# Changes to a nanobody against a bacterial short-chain dehydrogenase

Target, a bacterial short-chain dehydrogenase: MAIITGGGTGIGQALAVWLAKRKFDVLVVGRTLDPLQNTAKFLPEKIRYLTADVSKEMDRQKINTKIDDQKIKLLIHNAAVLSPTGDILNVDAAQFEQQLAINLEAPLFLTQCLLKNMLPGGRVFCVSSGAAYSAIPGLDSYCVSKAALTMLYNVLKNSLKKHQIQIGSAFPGIVDTPMQELIRSLDVNDFPQVDFFRFFKEEGKLLSPQKVAECFGWLLLDADDETFSKKDWDIKELLDIVK

Starting nanobody (VHH): QVQLVESGGGLVQAGGSLRLSCAASGNIKKDYIMGWYRQTPGSQRELVATIFLAEGREAGNTNYVDSVKGRFTISGDNAKNTVYLQMSSLKPEDTAVYYCNLSTLDPYSGRLPQYWGQGTQVTVSS

Predicted structure:
């Protein structure tokens, strides 16, 4: 089976549908019921859902209980939050902790929680961000959280190998998703580069979630273990391969 | 590599005008944002104005912070990769080091490289 966090919208939804069309039993996880139900409706025989906040230990245990003794081939960490936004020196401590709990701690602790259910040759996959590599003014703490996730991927690469489990990572670029809608709503005083994101939407230059799912799907299913775990993959490289 | 050179700073009396220039050179993408930021000692660098210059668009989209609206005008010359800040009705609180910024966005990686000038001093006397 495959488990996808943040599977109610955007890339997570598209990837759930893509995998289900390839005969995977998929469990989509998220905080909000209606988007999860919308994802499941694409292939109800293959896609199940569970409302859970992956930042909370009790909710990670709900996922463990839901799967029971089912074996996991793919564990996909896609859930993330953009907020809080703004200057790091003004960030609210509780909001920052919540952002880290979702963007960083959940990938770690959900992997720990589900490790016994992972098949030998199973794959963990992190949806990273270009924000891990650039200090983007106005997205300060988000950049910190994604940089930390990229380092976690590198650390887990060695630790999971001992369990015959591979970890991969890729960043999807600028994709037509609710997170991008939130970015475009930011005020120029807080996010001076907002016009790039508005322009890309206006000109129809955003990647579709479906195209990203094709690229990540190739990496998840078609790439050998060495290629899958080689690096944090740029979507541009995957686009060249999947042509 | 992108390099930015500011010019046009100096000393001016309150109510006066200055025109800042920022010339960009190097490997510049076709779509970019240039802007002016300012900083006083002991304070954070703050945004003043931006101009978005995109391929296929003749007029640059401009944005201003409230404290300079109606007094400052940003403009660009795409052929020279140069932006200007026309400052009028200057006040003593406009005294700062003014920095030019250029940013680009890679739509596939989502990386947002930024380049900064060394700054030019503007001093407004009462």
């Amino acid at each position: 089976m495959a488990i996808i966090t943040g599977g109610g919208t955007g890339i997570g939804q598209a990837l759930a549908v893509w995998l289900a069309k390839r005969k995977f039993d998929v469990l989509v996880v998220g905080r909000t019921l209606d988007p999860l139900q919308n994802t499941a409706k694409f292939l109800p025989e293959k896609i199940r859902y569970l409302t859970a906040d992956v930042s909370k230990e009790m909710d990670r245990q709900k996922i463990n209980t839901k799967i029971d003794d089912q074996k996991i081939k793919l564990l996909i960490h896609n859930a993330a939050v953009l907020s809080p936004t703004g200057d790091i020196l003004n960030v609210d401590a509780a909001q920052f902790e919540q952002q880290l709990a979702i963007n960083l701690e959940a990938p770690l602790f959900l992997t720990q929680c589900l490790l016994k259910n992972m098949l030998p040759g199973g794959r963990v996959f992190c949806v990273s961000s270009g924000a891990a590599y650039s200090a983007i003014p106005g997205l300060d703490s988000y950049c910190v959280s994604k940089a930390a996730l990229t380092m976690l991927y590198n650390v887990l690469k060695n630790s999971l190998k001992k369990h015959q489990i591979q970890i991969g990572s890729a960043f999807p670029g600028i994709v037509d998703t609710p997170m991008q809608e939130l970015i475009r709503s930011l005020d120029v005083n807080d996010f001076p580069q907002v016009d790039f994101f508005r322009f890309f939407k206006e000109e129809g230059k955003l990647l579709s979630p479906q195209k990203v799912a094709e690229c990540f799907g190739w990496l998840l299913l078609d790439a050998d273990d060495e290629t899958f775990s080689k690096k944090d993959w740029d979507i541009k490289e995957l686009l060249d391969i999947v042509k | 590599q992108v390099q930015l050179v500011e010019s046009g700073g100096g000393l001016v009396q309150a109510g006066g005008s200055l025109r800042l220039s920022c010339a960009a050179s190097g490997n510049i993408k076709k779509d970019y944002i240039m802007g002016w930021y300012r900083q006083t000692p002991g304070s954070q660098r703050e945004l003043v104005a931006t101009i978005f210059l995109a391929e296929g668009r003749e007029a640059g989209n401009t944005n201003y912070v409230d404290s300079v609206k109606g007094r400052f005008t940003i403009s660009g010359d795409n052929a020279k990769n140069t932006v200007y800040l026309q400052m009028s009705s200057l006040k003593p609180e406009d005294t700062a080091v003014y920095y030019c910024n250029l940013s680009t966005l890679d739509p596939y990686s989502g990386r947002l490289p930024q380049y900064w000038g060394q700054g030019t001093q503007v001093t407004v006397s009462s």

The site centred on a helical stretch of the target carrying F196, F197, F199 and F200, met by all three binder CDRs. CDR3 also paired its backbone with target G130, G173 and I174 and reached Y133, I136 and P137. The binder's framework lay against target V188, P192 and D195. Numbering runs sequentially along each chain and follows no antibody scheme.

Nothing was measured in a lab: the structures were predicted, and each effect was called from the modelled interface. Each step was built on and compared with the reference, the best design up to that point.

## Step 1: Y32->R/P107->V

The Y32->R/P107->V change seemed to help predicted binding, and the variant became the reference. In CDR3, V107 kept proline's backbone hydrogen bond to target I174 and its contact with F200, and added packing against I174. CDR1 position 32 only grazed target F196 before and after. Neither change was tested alone, so the credit could not be assigned.

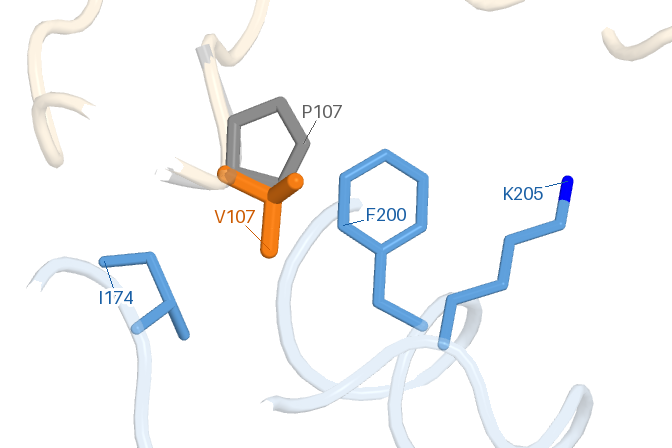
Binder P107->V beside target I174, F200 and K205, with the old side chain gray, the new one orange and target residues blue. Only one of the repeated predictions is pictured each time, with dashes for its possible hydrogen bonds; the description keeps to bonds found in a majority of the models.

## Step 2: I33->T/V107->P

I33->T/V107->P appeared to impair predicted binding and was dropped. I33, in CDR1, had rested against target Q193 and F196, and V107 against I174 and F200. The variant could not be placed reliably on the target. A smaller, polar threonine may cover F196 less well, but the proline was a possible cause too.

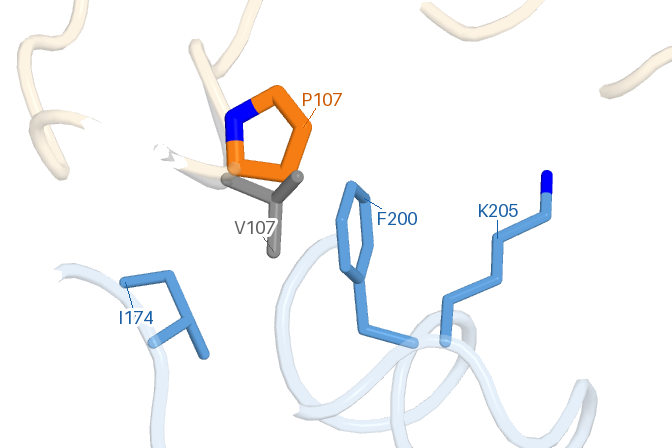
Binder V107->P beside target I174, F200 and K205.

## Step 3: R111->I/Q114->M

In terms of modelled binding, R111->I/Q114->M presumably made the binder superior to the reference, and both CDR3 changes were kept. I111 retained arginine's contact with target Y133 and added G130. M114 lay on target P137, as glutamine had. Nonpolar side chains plausibly suited these ring and backbone surfaces better.

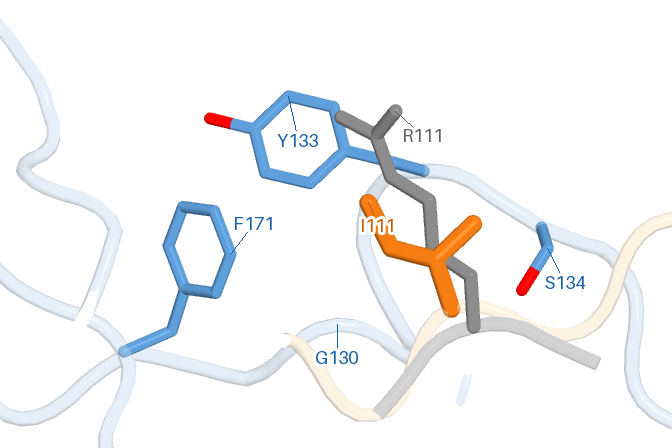
Binder R111->I among target G130, Y133, S134 and F171.

## Step 4: R32->K/I33->T/V107->P/Y108->E

Predicted binding after R32->K/I33->T/V107->P/Y108->E was, tentatively, much reduced, so the reference stood. Y108 in CDR3 had spanned target L207, K236 and L239, whereas glutamate reached only K236. T33 lost target Q193, P107 lost its packing on I174, and K32 stayed peripheral. Binder D106 gained a salt bridge to target K236, while binder N63 lost its hydrogen bond to D195. Uncovering the target leucines was a likely cost, though it was not isolated.

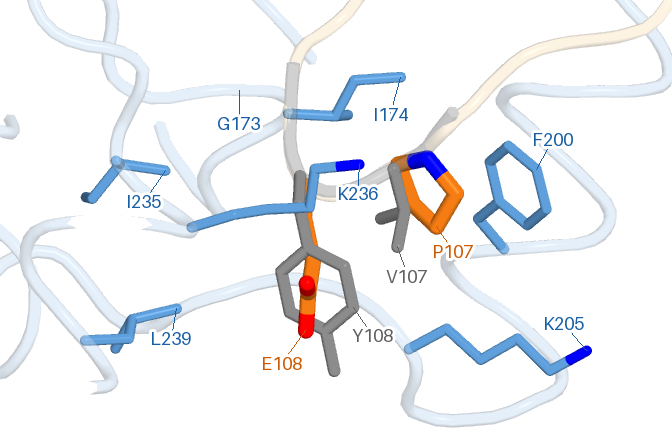
Binder Y108->E/V107->P with target G173, I174, F200, K236 and L239.

## Step 5: I28->V/F52->L/T104->S/P113->K

Compared with the reference, I28->V/F52->L/T104->S/P113->K was predicted to bind better and took its place. In CDR2, L52 kept target F199 but gave up D195 and F196. Positions 28 and 113 had no lasting contact in either form, and 104 still only brushed target F196. Binder I33 gained contact with target D195, while binder N61 lost its hydrogen bond there and V107 its packing on target I174. These contacts did not explain the gain.

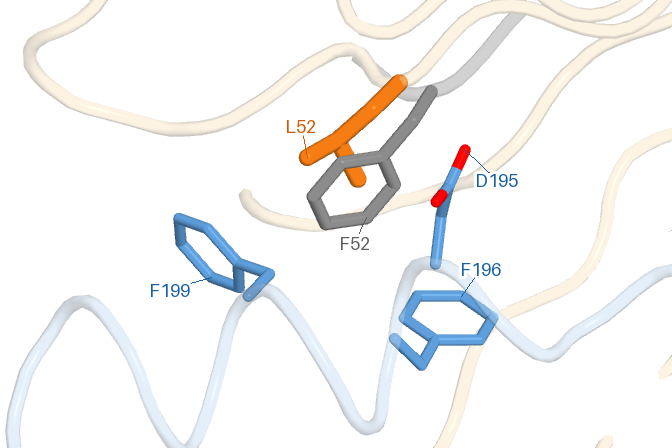
Binder F52->L beside target D195, F196 and F199.

## Step 6: R57->Y/S104->T/L105->R

The R57->Y/S104->T/L105->R change seemed to hurt predicted binding badly and was discarded. No dependable complex emerged. L105 in CDR3 had nestled among target I174, F196, F197 and F200, where burying a charge would probably be costly. R57 in CDR2 had touched target F199 and formed salt bridges to E202 and E203, which tyrosine cannot make. Threonine at 104, present in earlier references, was a less likely cause.

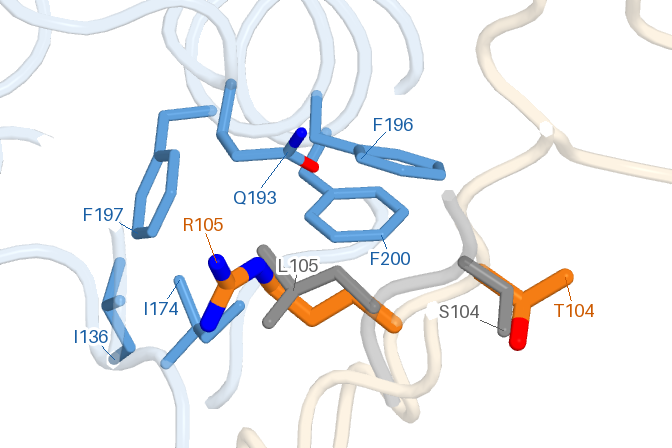
Binder L105->R/S104->T with target I174, F196, F197 and F200.

## Step 7: S104->R/L105->I/Y108->R/L112->E

S104->R/L105->I/Y108->R/L112->E appeared to impair predicted binding severely and was not kept. The variant's position on the target was uncertain. In the reference, L112 had packed against target I136 and Q193, Y108 had covered the target leucines, and L105 had sat in the phenylalanine cluster, with S104 at its edge. Charges at 108 and 112 plausibly suited their largely nonpolar surroundings poorly, though any of the changes could have contributed.

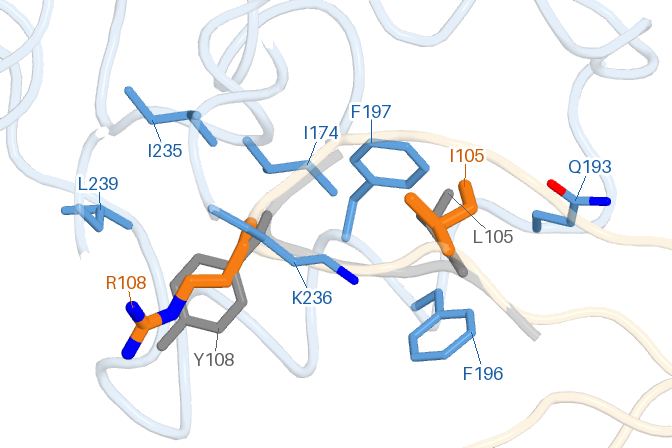
Binder Y108->R/L105->I with target I174, F196, F197, K236 and L239.

## Step 8: K29->P/D31->I/A54->V

For computed binding, K29->P/D31->I/A54->V presumably made the binder superior to the reference, and it was carried forward. In CDR1, I31 traded aspartate's salt bridge to target K205 for contact with F196, while keeping F199. V54 in CDR2 stayed on target F199, and position 29 remained off the interface. Binder N61 regained its hydrogen bond to target D195. More nonpolar cover for the phenylalanines may have outweighed the lost charge pair.

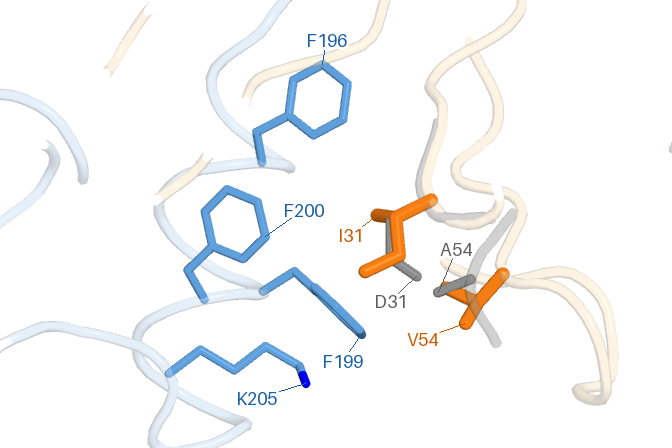
Binder D31->I/A54->V beside target F196, F199, F200 and K205.

## Step 9: E58->K/S104->G/V107->P/M114->Q

Expected binding after E58->K/S104->G/V107->P/M114->Q was tentatively reduced, and the reference stayed. P107 still met target I174 and F200, Q114 still met P137, G104 skimmed F196, and position 58 had no stable partner. Binder I31 even gained target F200, so the contacts left the decline unexplained. A looser CDR3 with glycine, or a more polar residue at 114, might have mattered.

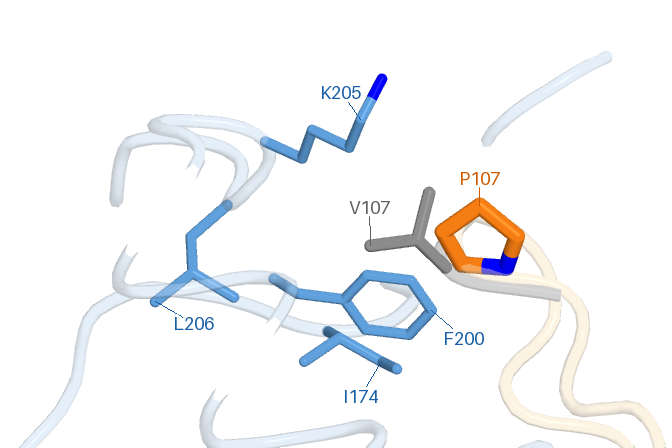
Binder V107->P beside target I174, F200, K205 and L206.

## Step 10: D106->S/I111->V/L112->R

Set against the reference, D106->S/I111->V/L112->R was predicted to bind far worse and was dropped. I111 had packed against target G130, Y133 and F171, while the shorter valine only grazed G130 and S134. R112 kept the backbone hydrogen bond to target S134 and added a bond to the A135 backbone, but shifted from I136 to P137, which binder M114 no longer reached. Position 106 stayed marginal. The new bond apparently did not make up for the lost nonpolar packing.

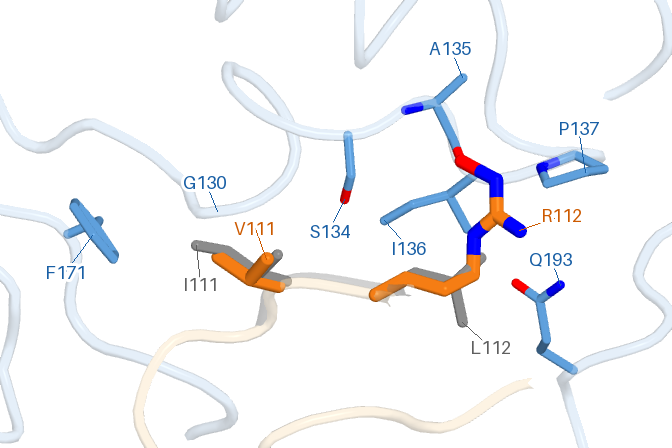
Binder L112->R/I111->V with target G130, S134, A135, I136, P137 and F171.

## Step 11: R32->T/L105->Y

The R32->T/L105->Y change seemed to hurt modelled binding and was not adopted. Y105 kept all of leucine's partners and added target I136, while T32 remained at the fringe of F196. The added contact did not explain the drop. Tyrosine's bulk or hydroxyl may have fitted the cluster poorly, or losing R32 may have had an indirect cost.

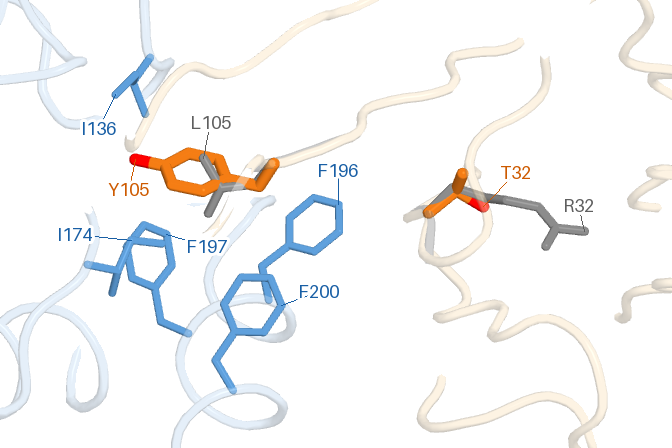
Binder L105->Y/R32->T with target I136, I174, F196, F197 and F200.

## Step 12: E55->A/V107->P

E55->A/V107->P appeared to have essentially no effect on predicted binding, and the reference was retained. CDR2 position 55 had no lasting contact, and P107 matched valine's backbone bond to target I174 and its packing on F200. Unless the two changes cancelled, proline was about as good as valine here. That suggested the accompanying changes mattered more in steps 2, 4 and 9, and perhaps in step 1.

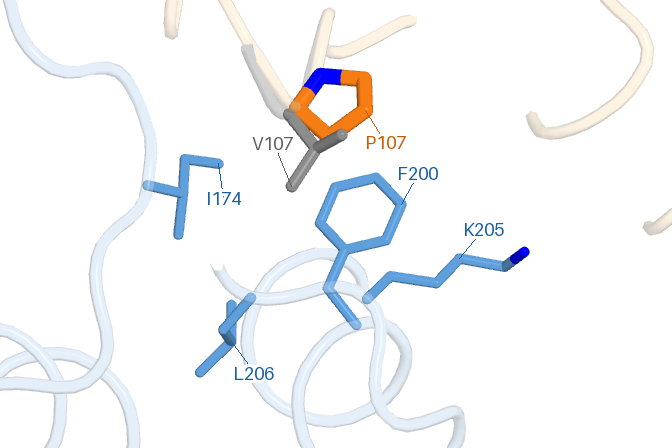
Binder V107->P with target I174, F200, K205 and L206.

## Step 13: V54->A/S109->Y

In predicted binding, V54->A/S109->Y presumably left the binder inferior to the reference, and it was set aside. Y109 in CDR3 kept target F171 and reached D234 and K236, but lost serine's backbone hydrogen bond to G130. A54 still touched target F199, and binder L52 and Y108 gained target D195 and I235, respectively. The large ring may have displaced the loop backbone, although the smaller side chain at 54 could also have contributed.

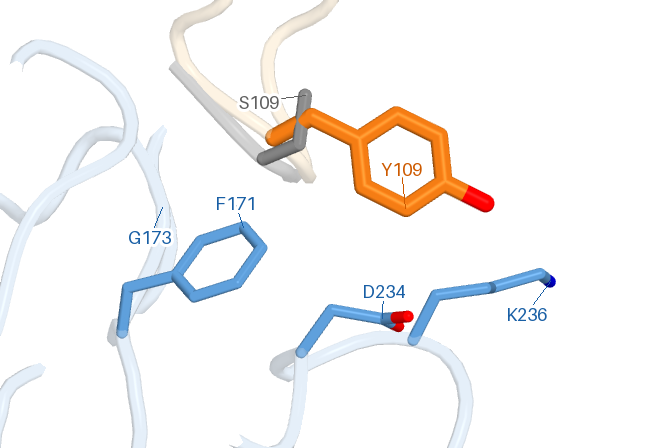
Binder S109->Y among target F171, G173, D234 and K236.

## Step 14: R32->Y/L52->D/D106->T/L112->V

Computed binding after R32->Y/L52->D/D106->T/L112->V was, tentatively, sharply reduced, and the reference held. The model gave no trustworthy arrangement of the complex. L52 had lain on target F199, an unpromising partner for aspartate, and valine at 112 may have been too short for target I136 and Q193. Positions 32 and 106 had made only glancing contacts.

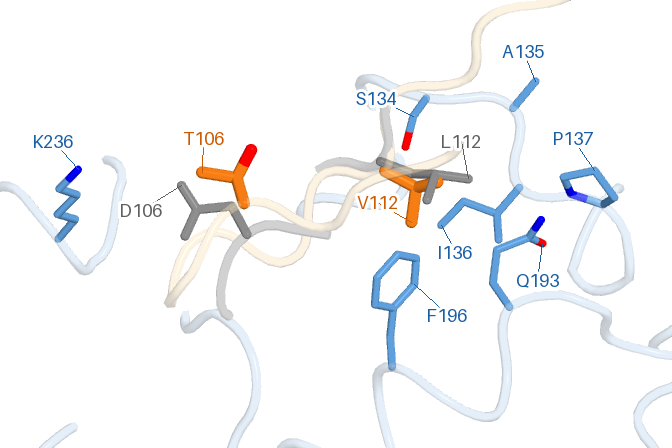
Binder L112->V/D106->T with target S134, I136, P137, Q193 and K236.

## The resulting design

The best design came from step 8 and carried the changes of steps 1, 3, 5 and 8. It was predicted to bind far better than the start, with a confidently modelled interface.

Final sequence: QVQLVESGGGLVQAGGSLRLSCAASGNVPKIRIMGWYRQTPGSQRELVATILLVEGREAGNTNYVDSVKGRFTISGDNAKNTVYLQMSSLKPEDTAVYYCNLSSLDVYSGILKMYWGQGTQVTVSS

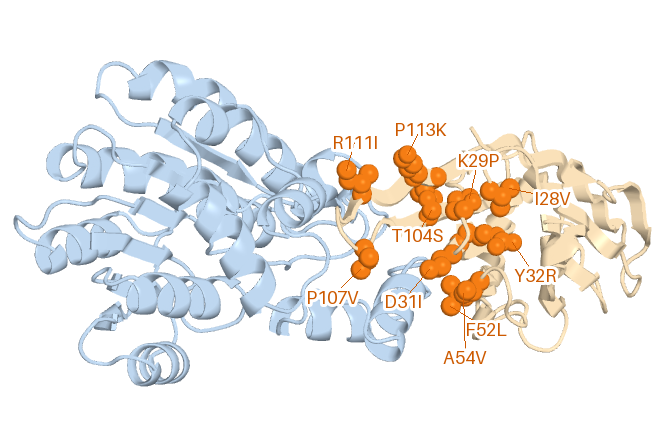
The final complex, with the target pale blue, the binder pale orange and side chains that differ from the start as orange spheres.

## What the target wants from a binder

The predictions favored nonpolar cover for the target's phenylalanine cluster, supplied by binder I31, I33, L52, V54 and L105. Along CDR3 they favored tyrosine at 108 against target L207 and L239, isoleucine at 111 against Y133 and F171, leucine at 112 against I136, and methionine at 114 against P137. Since changes always came in groups, each preference was an inference.

Binder positions 107 to 109 supplied backbone hydrogen bonds to target I174, G173 and G130, with valine or proline acceptable at 107 and a small serine preferred at 109. The favored design also kept polar partners for the target's acids: binder R57 for E203, N61 and N63 for D195, and framework Q44 for D87.

The predictions disfavored variants with a charge at binder 52, 105, 108 or 112, a shorter side chain at 33, 111 or 112, or a bulky tyrosine at 105 or 109. They favored close-fitting nonpolar side chains and intact backbone pairing over simply reaching more of the target.